# Designing a minibinder against a filamentous hemagglutinin domain protein

The target is a bacterial filamentous hemagglutinin N-terminal domain-containing protein.

Target sequence: MKKMSKHIVLSFAVSSLLFSQAYALPQGGKFTHGTSGTIHTSGNTVTITGKGQNHVIQWGGGFNIAQGESVNFTTSGKNYLNIAYQKDASKINGALNGGNNNIFLVNPMGVLIGKTGTITAGKFVASTTPLNDENVKTFFKARS

Starting binder: DEGYDVVEVPDEDGDKGYKFLMILPTKDGEKKRVYIKTKKFPTLQEIVDIADKYVEENPELFED

Computed backbone of the complex, before any changes:
């Protein structure tokens, strides 16, 4: 009969559970509707710098901030419309550092601001109302 | 519990209005949460004006 030895297929002790950040920081952001800028993710921080006065950013991977994470808008006195059409509410449990910029967040599934979340902005406005192109265009006409 | 503010999804009927949560910084470092509703989706300037009016009407929260 044999034999022996049992073989324990090793369990994968993956110490890098940090790779599950798809629901941690805002993901997949793109400036749209003729607006432009940069979005940079490093460590626990997303840094956003718009080139104009008014900005539309669509977050294809969602807009969430976990405790210990930061989203920084590096400009001053500018407007940012963040659109996060995701299957879950946006959860703000970390720092949204908007300075004196006006920060708008639209998620039709809701916006939840947790006890550990902090929001610094000139104005922060959250809404569940889906935007159509007409509403977005009206935003930009005011800047002329 | 505390800590979560939920902005509701508009209902099935057309002119139900639009709901917004504004969070405005106060002089004491606290955040003031203001729920507003509009009949039509506001422009950027209209949102700014609503917030500025709220600040003007509540100097005890925003002026040193």
């Amino acid at each position: 009969m044999k034999k022996m030895s049992k073989h324990i297929v090793l369990s994968f002790a993956v110490s890098s559970l940090l790779f599950s950040q798809a629901y941690a920081l805002p993901q997949g952001g793109k400036f749209t509707h003729g607006t432009s800028g940069t979005i940079h993710t490093s460590g626990n921080t997303v840094t956003i710098t718009g080139k104009g006065q008014n900005h539309v950013i669509q977050w294809g991977g969602g807009f969430n901030i976990a405790q210990g994470e930061s989203v920084n808008f590096t400009t001053s006195g500018k407007n940012y419309l963040n659109i996060a059409y995701q299957k879950d509410a946006s959860k703000i449990n970390g720092a949204l550092n908007g300075g004196n910029n006006n920060i708008f967040l639209v998620n039709p599934m809701g916006v939840l601001i947790g006890k550990t979340g902090t929001i610094t902005a000139g104005k922060f406005v959250a809404s569940t109302t889906p935007l159509n192109d007409e509403n977005v265009k009206t935003f930009f006409k005011a800047r002329s | 519990d505390e800590g979560y503010d939920v902005v509701e999804v508009p209902d099935e009927d057309g002119d139900k209005g639009y709901k917004f949560l504004m969070i405005l910084p106060t002089k004491d470092g606290e955040k003031k949460r203001v729920y507003i509703k509009t009949k039509k989706f506001p422009t950027l300037q209209e949102i700014v004006d609503i917030a500025d009016k709220y600040v003007e009407e509540n100097p005890e929260l925003f002026e040193d």

Every structure and binding outcome here is a computed prediction, not a measurement.

## K19P and I47L

Could K19P and I47L give the binder a tighter hold on the target?

Result: Yes, a tighter hold is predicted, and this variant becomes the running best. In the binder's helix, Leu47 keeps isoleucine's contact with target Phe104 and adds Phe139, perhaps fitting this aromatic patch better. In its first strand, Pro19 retains the backbone hydrogen bond to target Ser127. Neither substitution can be credited alone.

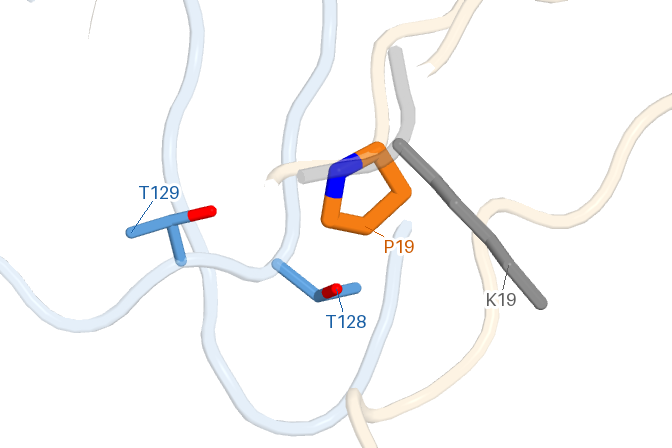
K19P beside target Thr128 and Thr129, with the old side chain gray, the new one orange and target residues blue. Throughout, dashed lines are the polar contacts of just the one model drawn; the description keeps to bonds found in a majority of the models.

## V7L, L24I, F41I and D52L

How do V7L, L24I, F41I and D52L affect binding?

Result: Very unfavourably; predicted binding suffers greatly. The variant cannot be placed reliably, so its contacts are unknown. Leucine cannot keep binder Asp52's salt bridge to target Lys123, and isoleucine may fit poorly where binder Phe41 met target Leu131 and Phe139.

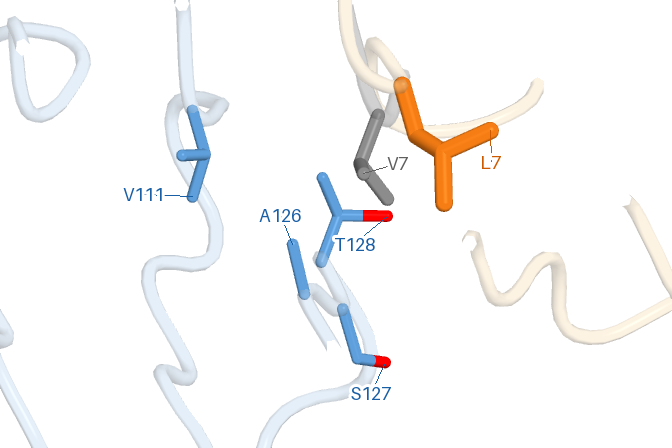
V7L with target Val111, Ala126, Ser127 and Thr128.

## Q45D and L47I

Is binding worse or better with Q45D and L47I?

Result: Neither; predicted binding is about the same, and the running best stands. In the binder's helix, Asp45 adds a salt bridge to target Arg143, which glutamine only rested against. Binder Ile47 trades target Phe139 for Val125. The effects may be small or may cancel.

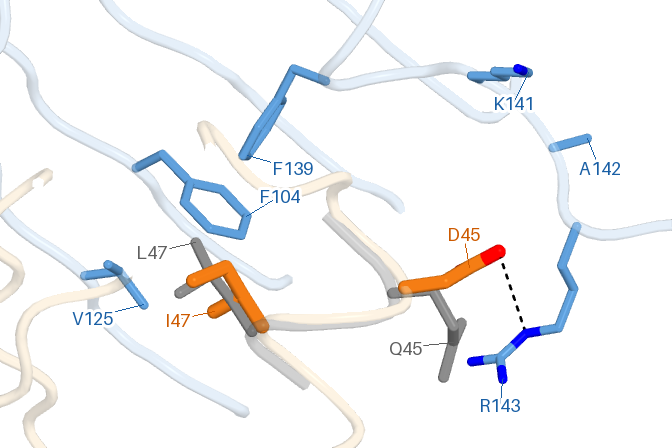
L47I and Q45D with target Phe104, Val125, Phe139 and Arg143.

## F41L and L44I

Say we engineer in F41L and L44I. Gain, loss, or no real change?

Result: A predicted gain, and both carry forward. Binder loop residue Leu41 gives up target Thr129 but keeps Leu131, Asn135, Thr138 and Phe139. In the binder's helix, Ile44 keeps leucine's partners, including target Phe104, Phe139 and Phe140. With no contacts added, better shape matching is only a guess.

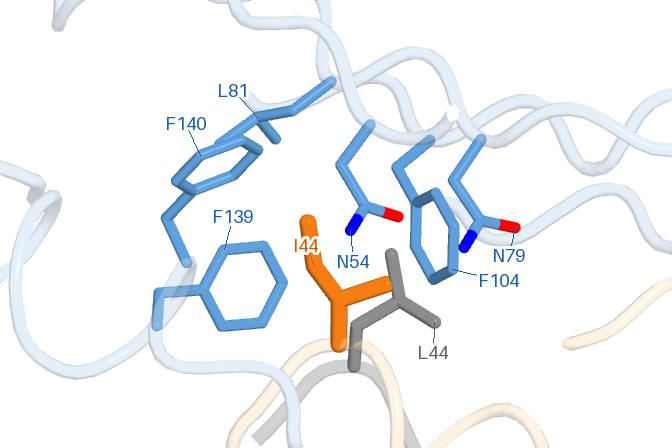
L44I with target Asn79, Phe104, Phe139 and Phe140.

## Q45D and L47F

Does the variant with Q45D and L47F gain or lose affinity?

Result: It loses predicted affinity and is set aside. Binder Phe47 adds target Val125 to Phe104 and Phe139, while binder position 45 shifts from target Ala142 to Arg143. Extra contacts do not explain a loss, though the ring may crowd a space that suits leucine.

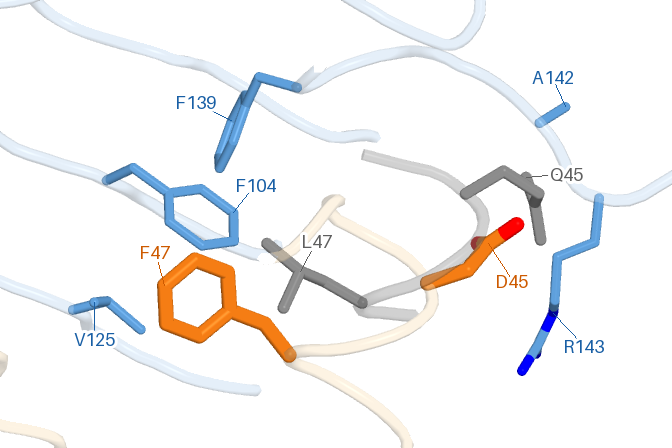
L47F and Q45D with target Phe104, Val125, Phe139 and Arg143.

## V7I and L41T

After V7I and L41T, how well does this binder bind?

Result: Probably less well, by prediction, so neither stays. Binder Ile7 loses valine's backbone hydrogen bond with target Val111. The smaller, more polar Thr41 keeps only target Asn135, plausibly leaving nonpolar Leu131 and Phe139 less covered.

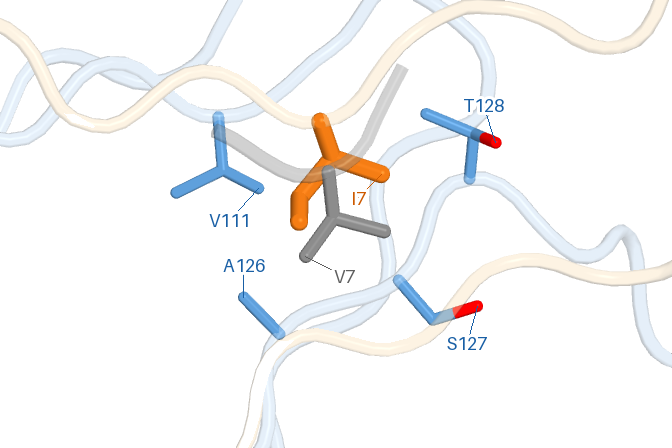
V7I with target Val111, Ala126, Ser127 and Thr128.

## G3N, V7K, F20Y and V48L

Could G3N, V7K, F20Y and V48L tighten the hold?

Result: Yes, the modelled hold is tighter, and all four join the running best. In the binder's helix, the longer Leu48 reaches target Asn102 and Phe104 as well as Lys123. Binder Tyr20 stays on target Val125 and Ser127, while binder Asn3 remains peripheral and Lys7 loses valine's contacts. The added packing may outweigh several lost backbone hydrogen bonds, but its share is not isolated.

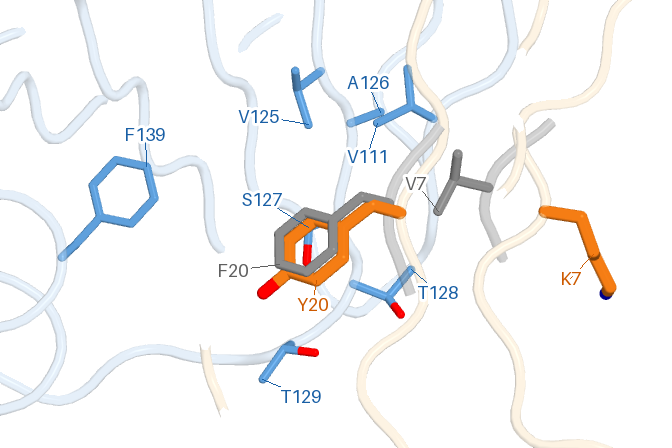
F20Y and V7K with target Val111 and Val125 through Thr129.

## K16E and L41F

What is the effect of K16E and L41F on binding?

Result: Unfavourable; computed binding suffers, and both are dropped. Leucine at binder position 41 was touching target Leu131 and Asn135; phenylalanine adds Thr129, Thr138 and Phe139. Binder position 16 has no lasting contact either way. The contacts leave the loss unexplained, and the charge reversal could contribute.

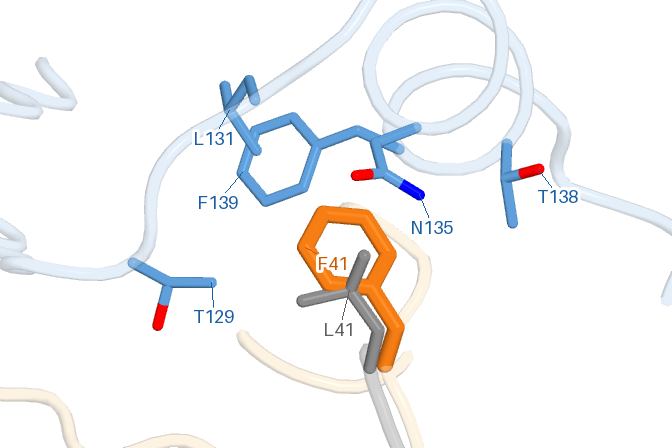
L41F with target Thr129, Leu131, Asn135, Thr138 and Phe139.

## P19I and L41N

Is binding worse or better with P19I and L41N?

Result: Far worse in the prediction, so the running best stands. Binder Ile19 loses proline's light contacts, and Asn41 leaves target Leu131 and Asn135 for Thr129. Binder Ile44 also loses target Asn79, Phe140 and its backbone bond to Phe139. A polar amide at 41 may unsettle this nonpolar region.

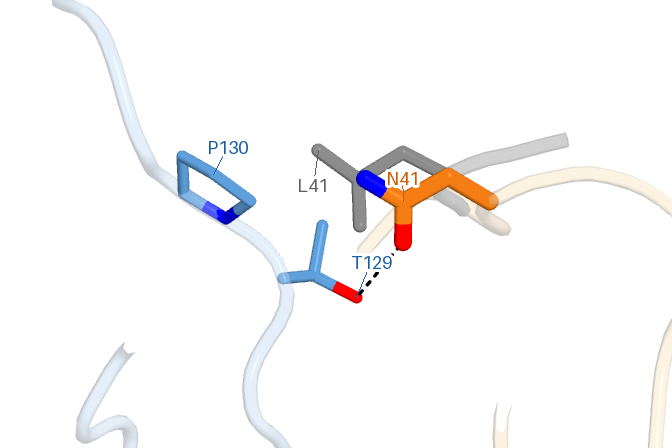
L41N near target Thr129 and Pro130, with the old binder laid onto the new pose.

## D5G, L21F, L41T and T43W

With D5G, L21F, L41T and T43W, how well does the binder bind?

Result: Much less well, by prediction, and none is kept. No dependable bound arrangement emerges. Previously, binder Leu21 paired its backbone with target Ala126, Leu41 lay against target Leu131, and binder Asp5 and Thr43 only grazed the surface. Added bulk, a looser loop or a polar residue at 41 could each be responsible.

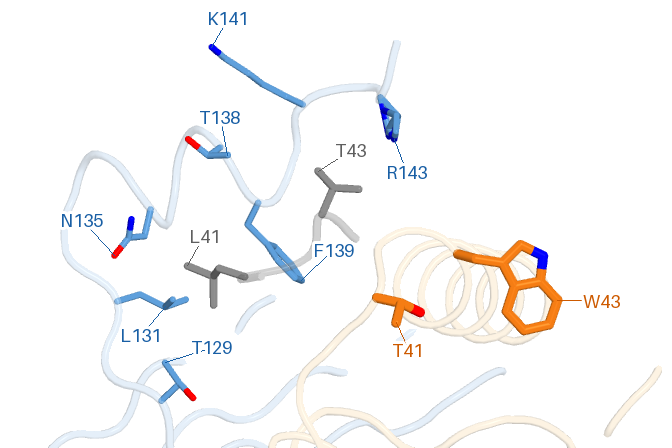
T43W and L41T laid onto the earlier design's pose, near target Leu131, Asn135, Thr138 and Phe139.

## E8T and I23K

Suppose we introduce E8T and I23K. Gain, loss, or no real change?

Result: A large predicted loss; both are discarded. Binder Lys23 keeps its strand pairing and packing with target Phe124 but loses Ile119, probably bringing charge into a nonpolar site. Binder Thr8 also loses the loop's backbone hydrogen bond to target Thr128.

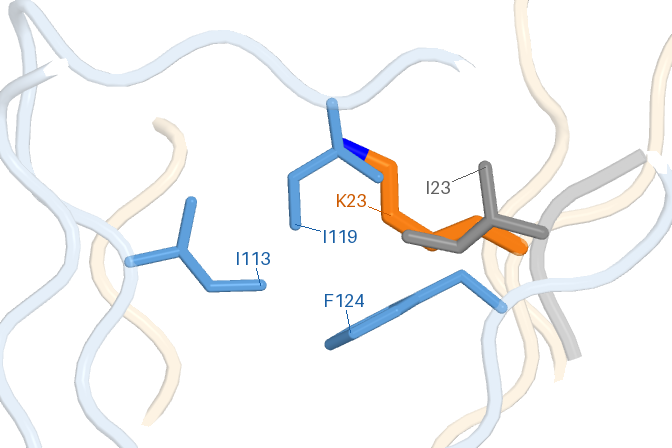
I23K with target Ile113, Ile119 and Phe124.

## D5M, P25F, R33Y and E46D

Do D5M, P25F, R33Y and E46D raise or lower affinity?

Result: They lower predicted affinity and are left behind. Two glancing contacts become fuller: binder Met5 lies against target Ala89, Val111 and Leu112, and binder Phe25 against target Ile119, Thr120 and Ala121. Binder Tyr33 and Asp46 find no steady partner. These contacts do not account for the decline.

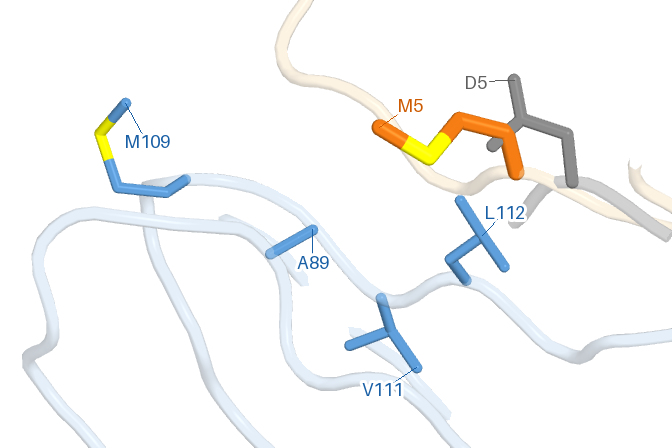
D5M with target Ala89, Met109, Val111 and Leu112.

## E8Q and K31W

Could E8Q and K31W give a tighter hold?

Result: No, a much looser hold is predicted, and neither stays. In the binder's second strand, Trp31 replaces a light touch with packing against target Ile119 and Thr120 and a hydrogen bond to the Ile119 backbone. Binder Gln8 loses the backbone bond to target Thr128. That loss or tryptophan's bulk may be the cost.

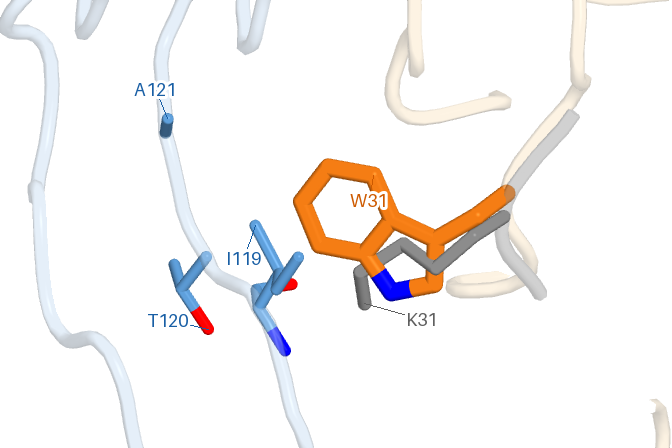
K31W with target Ile119, Thr120 and Ala121.

## Y18F, E46M, A51S and D52N

How would you characterise the effect of Y18F, E46M, A51S and D52N?

Result: Strongly unfavourable for modelled binding, so the running best remains. Binder Phe18 still meets target Thr129, binder Ser51 still meets target Lys123, and position 46 stays unengaged. Binder Asn52 turns the salt bridge with Lys123 into a hydrogen bond, making the lost charge pairing a likely, though unproven, cause.

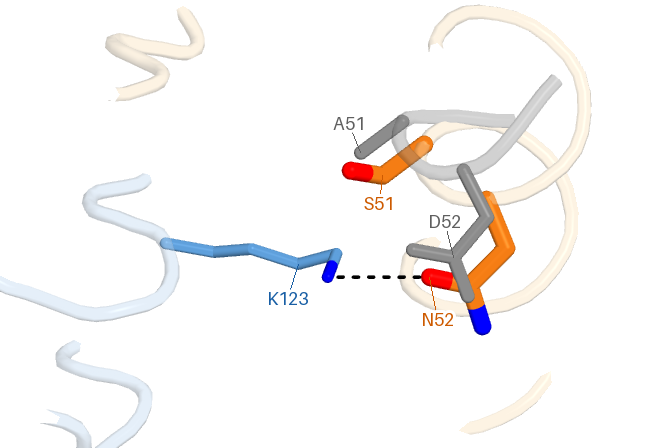
A51S and D52N with target Lys123.

## E2R and K31N

Is binding worse or better with E2R and K31N?

Result: Better, as computed, and both carry forward. Binder Asn31 hydrogen-bonds to the backbone of target Ile119, which lysine only brushed. Binder Arg2 skims target Leu112, Ile113 and Lys115, where glutamate had no steady contact. A compact amide suits an exposed backbone, although either substitution could supply the gain.

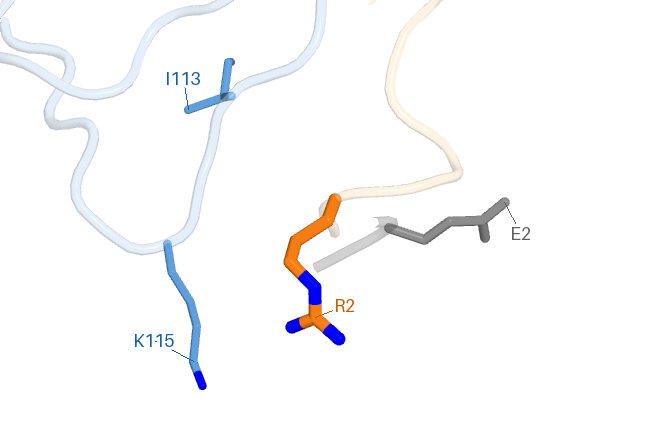
E2R with target Ile113 and Lys115.

## L21F and L47M

After L21F and L47M, how well does this binder bind?

Result: It is expected to bind far less well, and both are dropped. Binder Phe21 keeps the backbone bond with target Ala126 and adds packing against it, Val111, Ile113 and Phe124. Binder Met47 keeps target Phe104 but loses Phe139. The ring may strain the paired strands, or methionine may fill the aromatic patch less well.

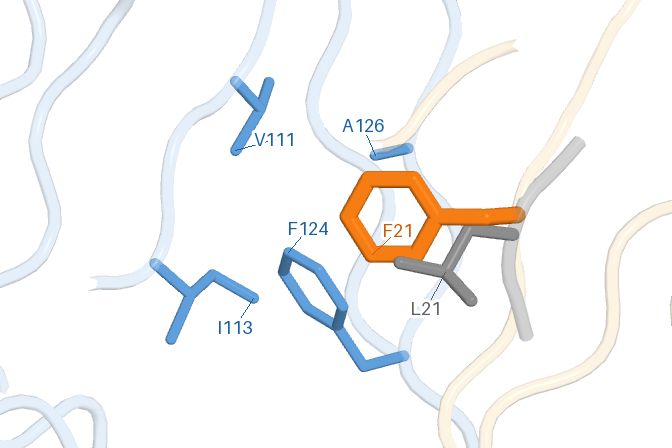
L21F with target Val111, Ile113, Phe124 and Ala126.

## E8A and I23K

Say we build in E8A and I23K. Gain, loss, or no real change?

Result: A large computed loss, leaving the running best in place. The variant's position on the target is uncertain. Binder Glu8 had bonded to target Thr128, and binder Ile23 lay against target Phe124. Burying lysine again looks costly, but both I23K variants also change position 8.

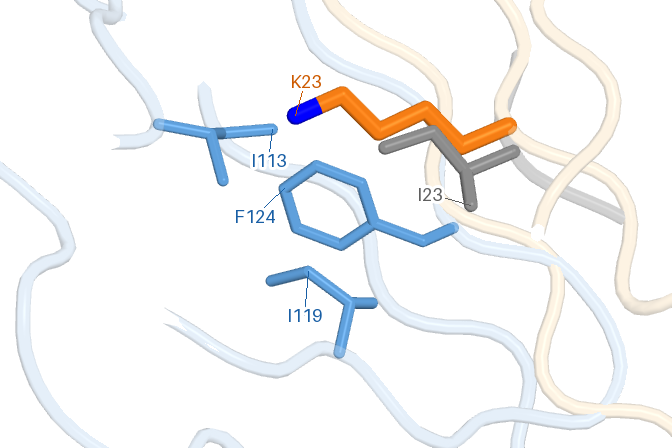
I23K laid onto the earlier design's pose, with target Ile113, Ile119 and Phe124.

## D5S and L21G

Does the variant with D5S and L21G gain or lose affinity?

Result: It loses a great deal of predicted affinity and is not kept. Its placement is too uncertain to show new contacts. Binder Asp5 had hydrogen-bonded to the backbone of target Ile113, and binder Leu21 had paired with target Ala126. Flexible glycine may destabilise that binder strand.

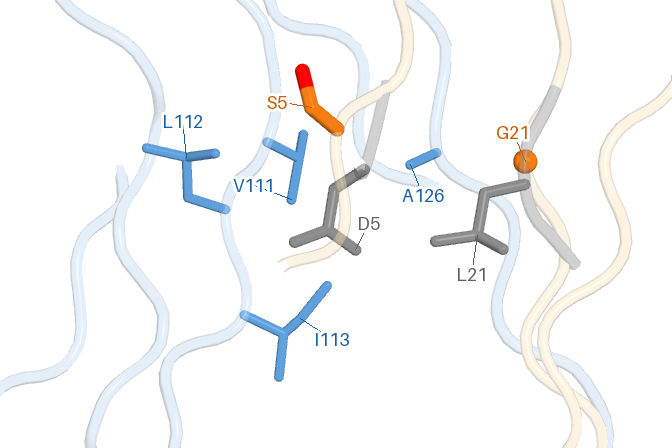
L21G and D5S with target Val111, Leu112, Ile113 and Ala126.

## The overall best design

The best design is the variant that adds E2R and K31N to G3N, V7K, K19P, F20Y, F41L, L44I, I47L and V48L. It is predicted to bind far better than the starting binder, with a confidently modelled interface.

Final sequence: DRNYDVKEVPDEDGDKGYPYLMILPTKDGENKRVYIKTKKLPTIQELLDIADKYVEENPELFED

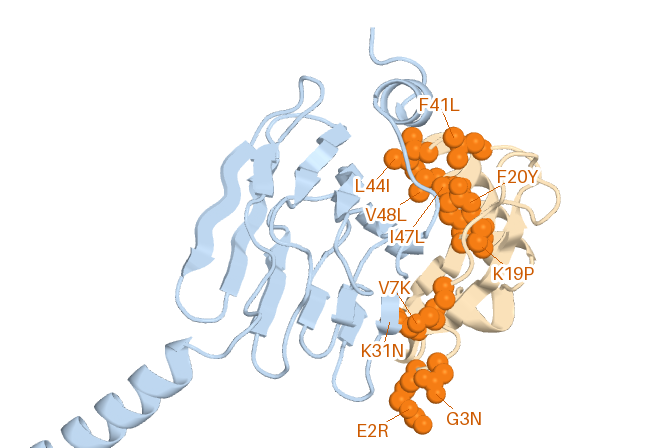
The final complex, with the target pale blue, the binder pale orange and side chains that differ from the start as orange spheres.

## What does this target want from a binder?

The predictions favor a strand that pairs with the target's backbone, joining binder Leu21 to target Ala126 and binder Ile23 to target Phe124. They also favor medium-sized aliphatic side chains: binder Ile44, Leu47 and Leu48 over the patch around target Phe104 and Phe139, and binder Leu41 against target Leu131.

Around this core, they favor an acidic binder residue at 52 facing target Lys123, a compact hydrogen-bonding residue at 31 beside target Ile119, and keeping binder Glu8, whose backbone bonds to target Thr128.

They argue against polar residues at binder position 41, lysine at 23, glycine or phenylalanine at 21, and removing the charge at 8 or 52. Aromatic rings at 25, 31, 41 and 47 add contacts yet appear in variants with weaker predicted binding, so more contact alone is a poor guide. Because every variant combines substitutions, each of these preferences remains an inference.